Refining a nanobody against a YdhG-like protein

The target is a YdhG-like domain-containing protein from Alphaproteobacteria, and the sequence used here may cover just one domain of it.

Target sequence: MVQSKAADVDTFLADADPARRPWLEKLRQMVRTNLPGHVEGMQWGMPVYSVDGKAIIAFASQKQYVSIYLTGVTIPPQHEEAWSKLDHGKGCVRFRKAEKIEFDLLAAILRDGVKA

The binder is a 122-residue nanobody, numbered sequentially along its chain rather than by an antibody scheme.

Starting sequence: QVQLVESGGGLVQAGASLRLSCAASGSSLSSSTLQIGWYRQAPGKQRELVAAINPVMGSINYADSVKGRFTISRDRAKNMVYLQMNSLKPEDTAVYYCNFVVIEDYTLDESWGQGTQVTVSS

Computed backbone of the complex, before any changes:
């Protein structure tokens, strides 16, 4: 588990592996666009996005993959098939190649699946 | 699953001290712990972080509003987490929650206690 010491997400991204940075920047923007009312911050050694004080989604740059934690999301039924084909656990997904991050799917899951 | 029980809240006058306790138990205590923390929620406000320990990095973080007044600590042998609150202000009035965040086999799991009320009168 790689944990960042960065104080904010801007610094987290500046410190990121240059090969991954464009995709991590795209991931940041996707989350911010699709999570109205969010608060962005560094928590748990990674970027965390909260609504009303509840963490909804977080992501980390691990040595061999990007991890995305959907801690405040239920996977909507209409997205379950696509989700099932990913390298996922309960409420988390990993991408070994950052270029293969499923941005459109994850955006749809955020829009449709945020828990009350 | 980590189970958390807070205690030590109460009604005090401004300037007083309180010590909150959090007893932790459960099968997930041996998992990788990302955060041991205290949050609070005042009426009509969002829940906010007060103090947190990152056990792996050994770092401690405090909200600006409590720096120099509050101290988080832990007793690993007893599985206890504490929040020493000195120089209490009416603005510290809130329900205080203990929080553990663990990661175990793809799963990031947040555990919360039921909360303990702290009320600070003028």

The site combines strand residues of the target, including Met46, Tyr69, Cys92 and Arg94, with loop regions: the N-terminus, Trp44, Thr71 and the stretch from Gly89 to Gly91. All structures and outcomes here are computed, and none comes from an assay. Each variant is compared with its parent, the best design at that point. Mutations always refer to the binder.

We begin in CDR3 with T107S, where the threonine only grazes the target's Lys90 and Cys92. With this mutation, engagement of the target will likely be preserved. Serine makes similarly faint contact with Lys90 and Gly91, so the methyl group seems to matter little in this setting. The starting design remains the parent.

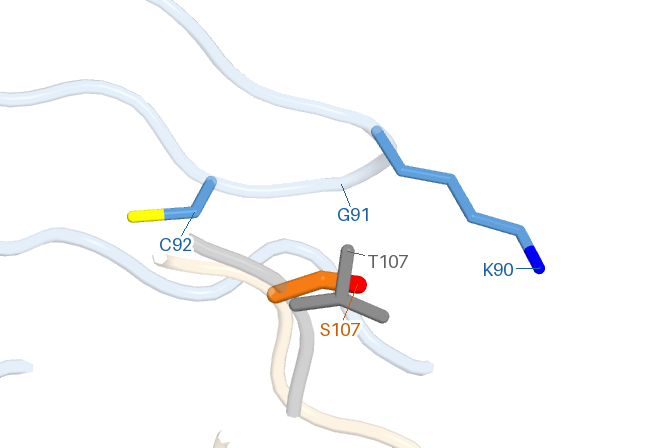
T107S near the target's Lys90, Gly91 and Cys92, with the old side chain gray, the new one orange and target residues blue. Here and below, any dashes link polar atoms that lie close in one sampled model; a bond that most other predictions lack is treated as absent in the text.

T107H replaces the same lightly engaged threonine with an imidazole ring. The resulting complex is likely no different in strength from the parent's. Histidine rests against the target's Lys90 and hydrogen-bonds to its backbone, but an exposed bond may do little more than replace one to water. Threonine stays.

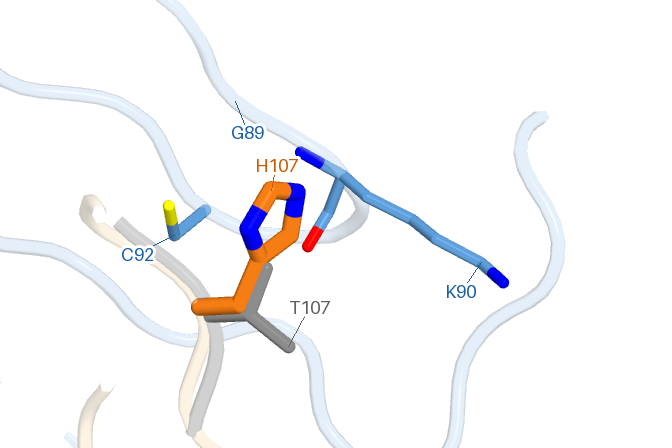
T107H with the target's Gly89, Lys90 and Cys92.

Q35L alters a CDR1 glutamine that lies against the target's Trp44. The calculations indicate that it disfavors complex formation, and the variant has no reliable docked arrangement. Leucine might seem a natural partner for an indole, but the polar amide or slimmer shape of glutamine may be needed here.

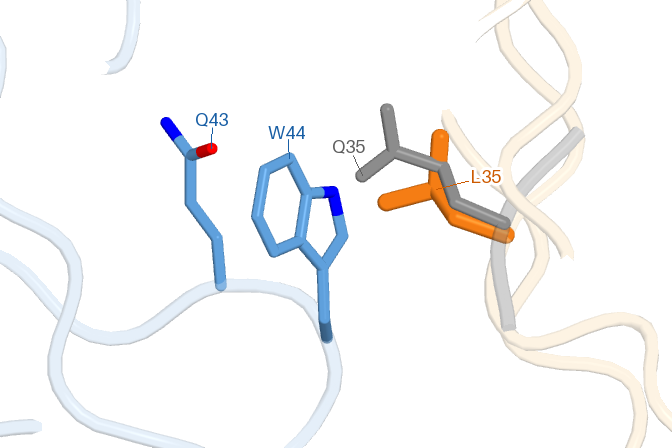
Q35L with the target's Gln43 and Trp44.

E104T/Y106Q changes two CDR3 residues. Glu104 has no steady contact, while Tyr106 lies over the target's Cys92 and Arg94 and hydrogen-bonds to the arginine. Once the pair is introduced, the predicted interaction strengthens, and this variant becomes the parent.

Thr104 also has no steady partner. Gln106 sits against the target's Gly89, forms main-chain hydrogen bonds with Lys90 and Gly91, and makes a further bond to the Lys90 backbone. The binder's Asp105 gains a backbone hydrogen bond to Arg94 and its Leu108 reaches Met46, while framework residues Tyr39 and Gln46 let go of the target's Gln43 and Asp52. Closer backbone pairing of CDR3 plausibly outweighs those losses, though neither mutation can be credited alone.

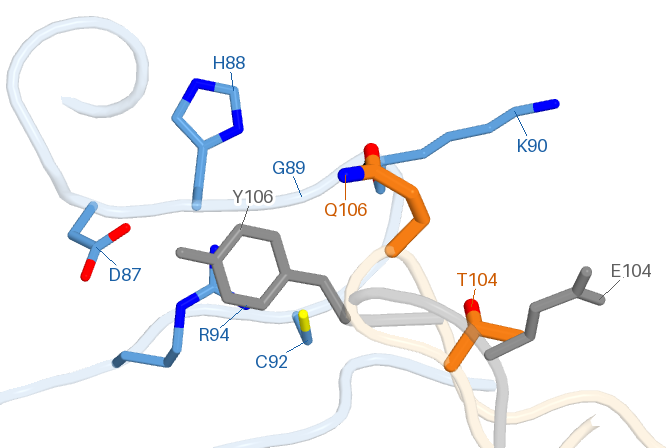
E104T/Y106Q with the target's Gly89, Lys90, Cys92 and Arg94.

V101I adds one carbon to a CDR3 valine that rests on the target's Trp44. The modelled interface is much less stable than the parent's. Isoleucine still meets Trp44, so the contacts alone do not explain the drop, but the space may be too snug for anything larger than valine.

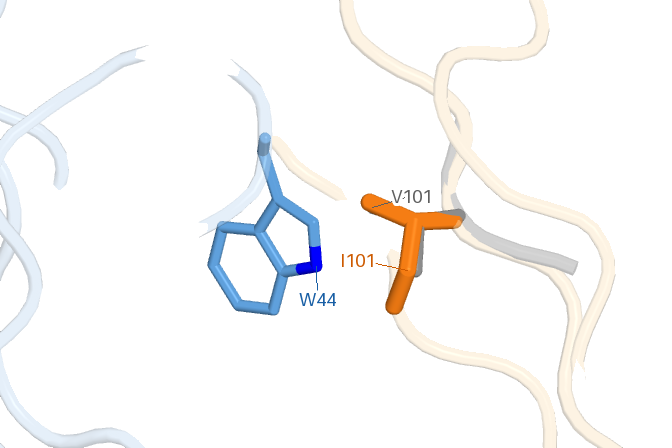
V101I beside the target's Trp44.

V101L/E110I changes that valine together with CDR3 Glu110, which also lies against the target's Trp44. The pair is predicted to yield a looser binder. Leu101 keeps the tryptophan contact, but the nanobody shifts and Ile110 merely brushes Thr71. Some contacts appear, including a backbone bond from the binder's Thr104 to Tyr69, while Gln106 loses bonds to Lys90 and Gly91 and Leu108 leaves Met46. Crowding at 101 would fit the previous result, but this variant cannot separate the two mutations.

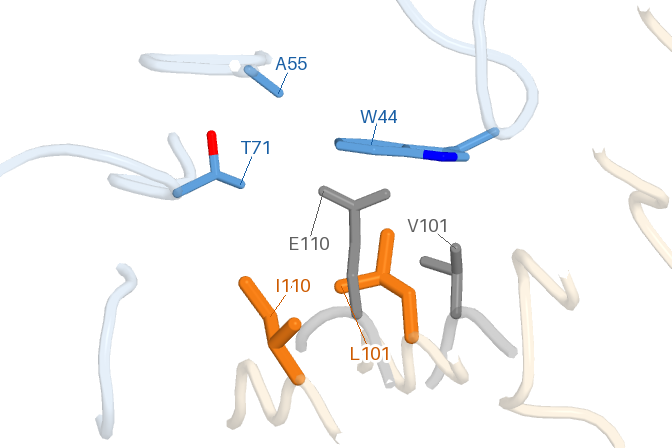
V101L/E110I with the target's Trp44, Ala55 and Thr71.

V101P puts proline in place of the valine on the target's Trp44. If the binder takes on this mutation, its engagement will likely be severely impaired. No convincing complex emerges. Proline removes a backbone NH and restricts the chain, which could distort the base of CDR3.

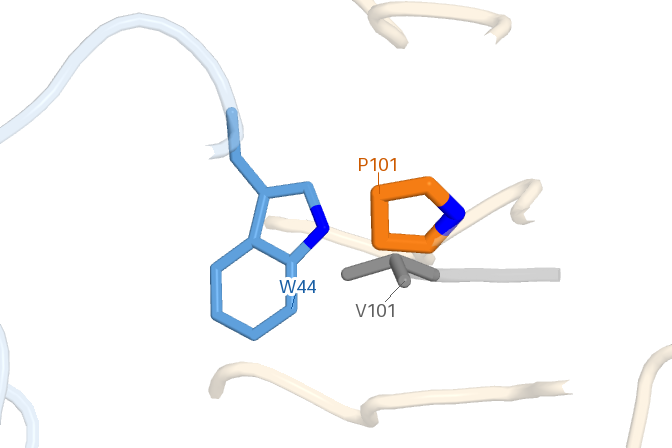
V101P beside the target's Trp44.

V101Q offers the target's Trp44 a longer, polar neighbor instead of valine. This complex is likely far looser than the parent's, and its geometry is uncertain. An amide is probably a poor fit for a confined, nonpolar spot.

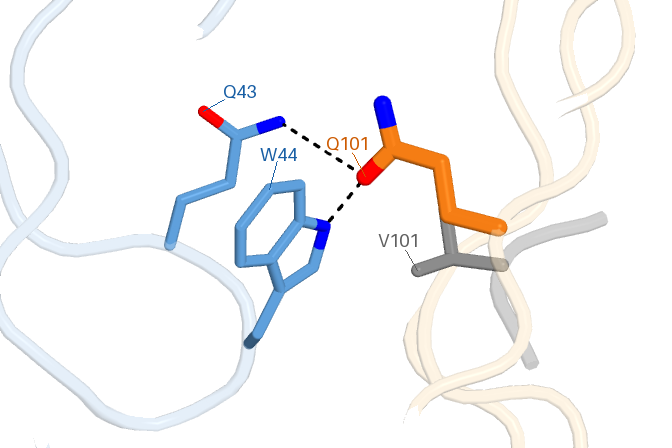
V101Q with the target's Gln43 and Trp44.

V56H moves to CDR2, where the valine just skims the target's Gln3. The calculations find it neutral toward complex formation. Histidine makes fuller contact with Gln3, but the binder's Asn54 loses its hydrogen bond to that residue, so the two effects may cancel. The parent is unchanged.

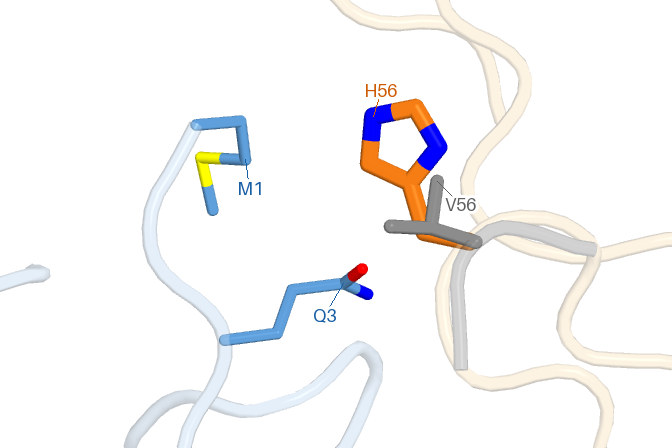
V56H with the target's Met1 and Gln3.

L34F/L108I changes two leucines. Leu34 in CDR1 touches the target's Gln3 and Trp44, and Leu108 in CDR3 nestles among Trp44, Met46, Tyr69 and Thr71. With both mutations in, the predicted interaction persists essentially unaltered. Phe34 contacts Met1 and Gln3, and Ile108 keeps all the leucine's partners but Met46. The binder's Ile103 trades Met1 for Trp44 and Met46, and its Thr104 gains a backbone bond to Tyr69. The hydrophobic contacts seem to be redistributed without net gain, and the pair is not kept.

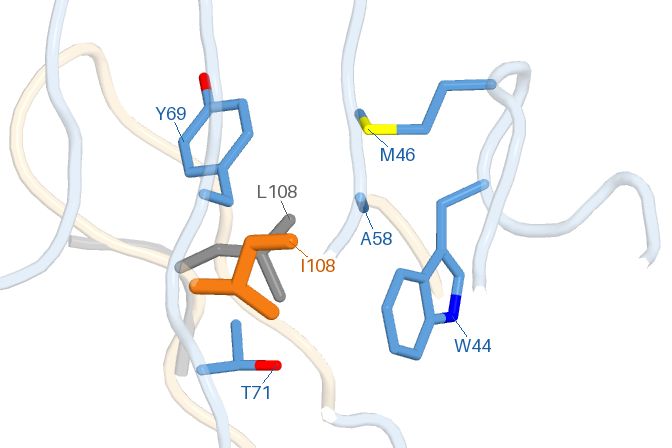
L108I, one of the two mutations, with the target's Trp44, Met46, Tyr69 and Thr71.

V101M tries a flexible, unbranched side chain in place of the valine against the target's Trp44. The interface is predicted to be far less stable, and the model finds no dependable placement for the binder. Since methionine is also nonpolar, hydrophobicity alone appears insufficient, and valine's compact shape is probably what counts.

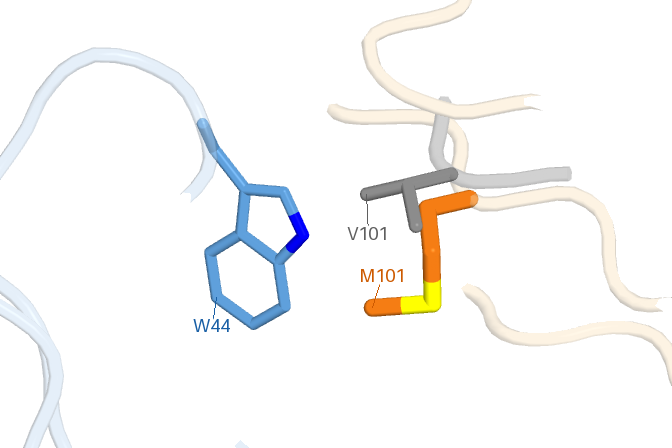
V101M beside the target's Trp44.

L34T puts a small polar residue where leucine touches the target's Gln3 and Trp44. It yields a binder predicted to be equivalent to the parent. Threonine keeps the Trp44 contact, while the binder's Val56 settles against Gln3 and its Ile103 against Trp44 and Met46. These gains may offset the loss of Gln106 bonds to Lys90 and Gly91 and of the Leu108 contact with Met46. Leucine stays.

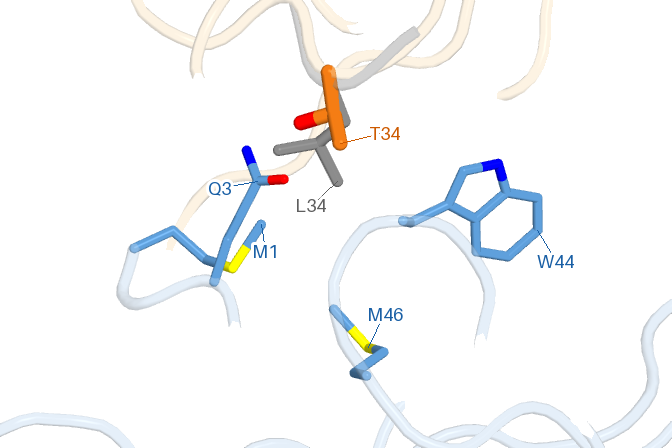
L34T with the target's Met1, Gln3, Trp44 and Met46.

T107S is now made in the E104T/Y106Q parent, where the threonine lightly touches the target's Gly91 and Cys92. Here engagement will likely be enhanced, and the variant becomes the new parent. Serine grazes Tyr69, Gly91 and Cys92, which hardly explains the gain. Since the same mutation was neutral in the starting design, the smaller side chain may help only once neighboring Gln106 is paired with the target's backbone.

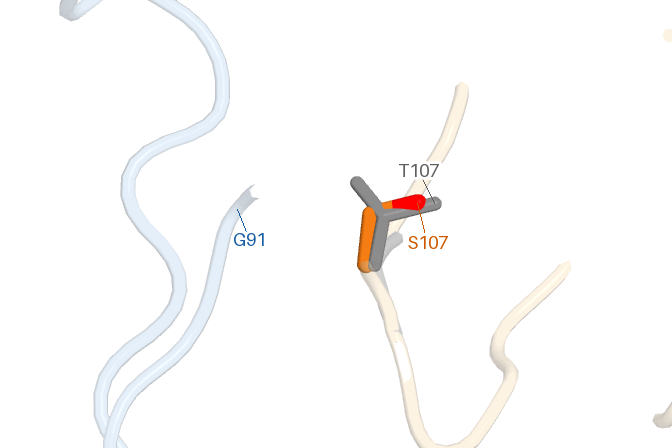
T107S in the E104T/Y106Q background, beside the target's Gly91.

Q35Y replaces the glutamine on the target's Trp44 with an aromatic ring bearing a hydroxyl. The complex is likely looser than with the parent. Tyrosine contacts Gln3 and Trp44 and hydrogen-bonds to Gln3 and to the backbone of Trp44 and Gly45, and the binder's Val56 and Ile103 add contacts too. However, its Leu34 leaves Trp44 and its Gln106 loses bonds to Lys90 and Gly91. The ring may win local contacts at the expense of the overall fit.

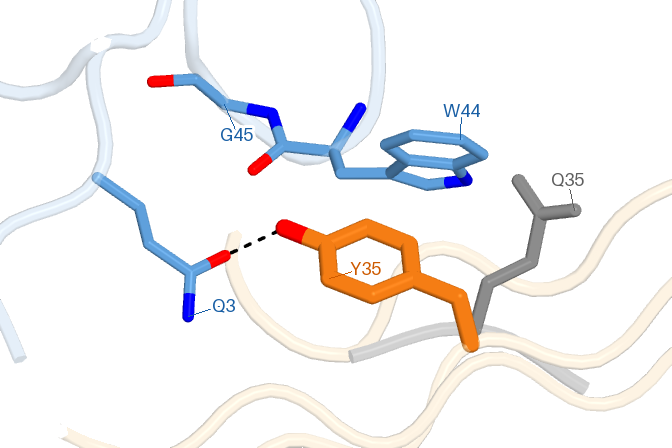
Q35Y with the target's Gln3, Trp44 and Gly45.

Q35F sets a ring without the hydroxyl at the same glutamine beside the target's Trp44. The calculations indicate that it disfavors complex formation. Phenylalanine keeps the tryptophan contact, and nothing in the contacts accounts for the loss. Taken with leucine and tyrosine, it suggests that this position prefers a slender polar side chain to a bulkier, more hydrophobic one.

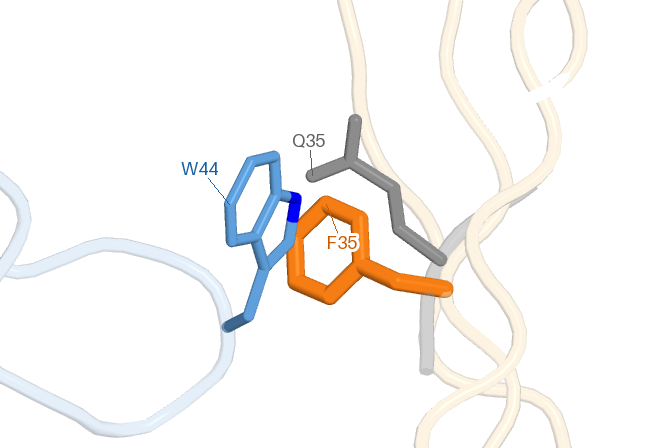
Q35F beside the target's Trp44.

L34R brings a positive charge to a leucine that, in this parent, touches the target's Trp44. Once it is introduced, the predicted interaction stays about the same. Arginine lies along Gln3 and Trp44. The binder's Ile103 moves from Met1 to Trp44 and Met46, and its Thr104 gains a backbone bond to Tyr69, as Gln106 gives up bonds to Lys90 and Gly91. Position 34 seems open enough to accept very different side chains, and the parent stands.

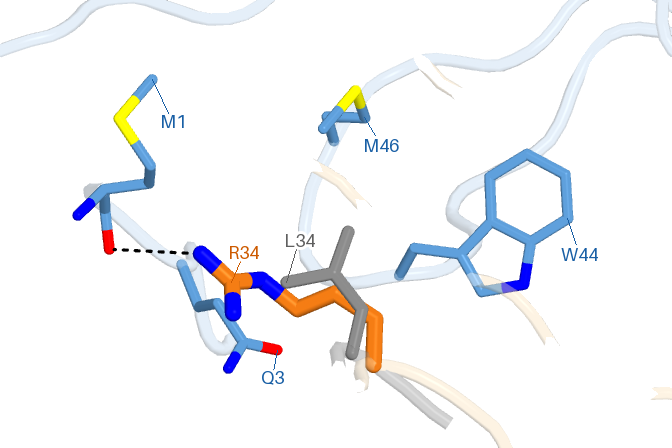
L34R with the target's Met1, Gln3, Trp44 and Met46.

E110I, this time with Val101 intact, replaces the glutamate lying against the target's Trp44. The modelled interface is more stable, and the mutation is kept. Isoleucine contacts both Trp44 and Thr71, probably extending the nonpolar patch while sparing the cost of partly burying a carboxylate. This points to V101L as the liability in the earlier pair, although that parent also lacked T107S.

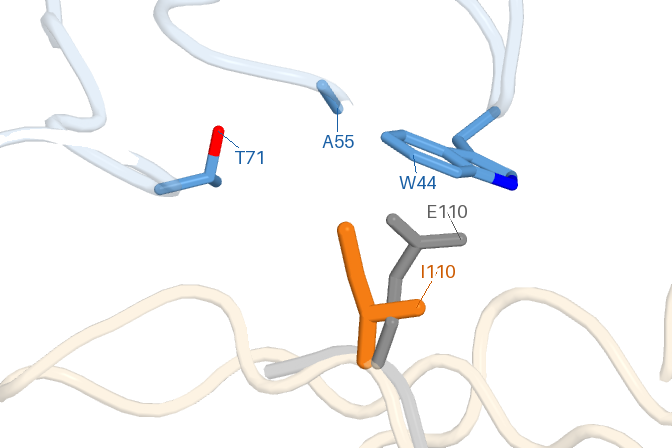
E110I with the target's Trp44, Ala55 and Thr71.

The best design overall is therefore E104T/Y106Q/T107S/E110I. It is predicted to bind far better than the starting nanobody, and its interface is modelled with confidence.

Final sequence: QVQLVESGGGLVQAGASLRLSCAASGSSLSSSTLQIGWYRQAPGKQRELVAAINPVMGSINYADSVKGRFTISRDRAKNMVYLQMNSLKPEDTAVYYCNFVVITDQSLDISWGQGTQVTVSS

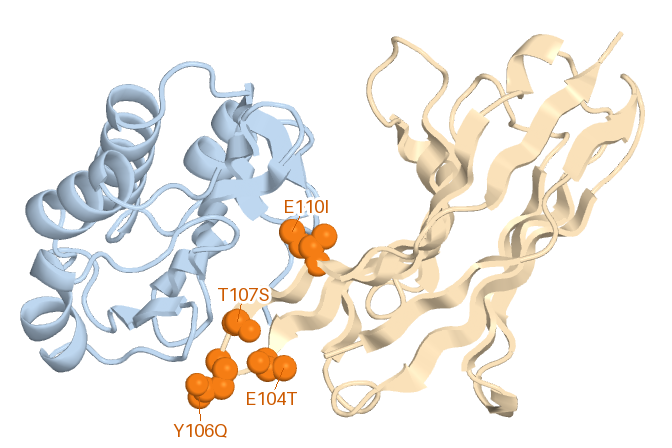
The final complex, with the target pale blue, the binder pale orange and side chains that differ from the start as orange spheres.

The predictions favor a binder that surrounds the target's Trp44 with well-fitted side chains: a compact valine at 101, glutamine at 35, and aliphatic residues at 108 and 110. The binder's Leu108 also reaches Met46, Tyr69 and Thr71, and its Ile103 covers Met1 and Tyr69. Alongside this patch, the favored CDR3 uses backbone hydrogen bonds, from Asp105 to the target's Arg94 and from Gln106 to Lys90 and Gly91, with Thr104 nearby and a small serine at 107. In CDR2, Asn54 and Met57 hold the target's N-terminal segment, while the binder's positions 34 and 56 tolerate the changes tried without benefit. The predictions argue against larger side chains or proline at 101, against leucine or the aromatic rings tried at 35, and against keeping glutamate at 110 where isoleucine can sit on Trp44.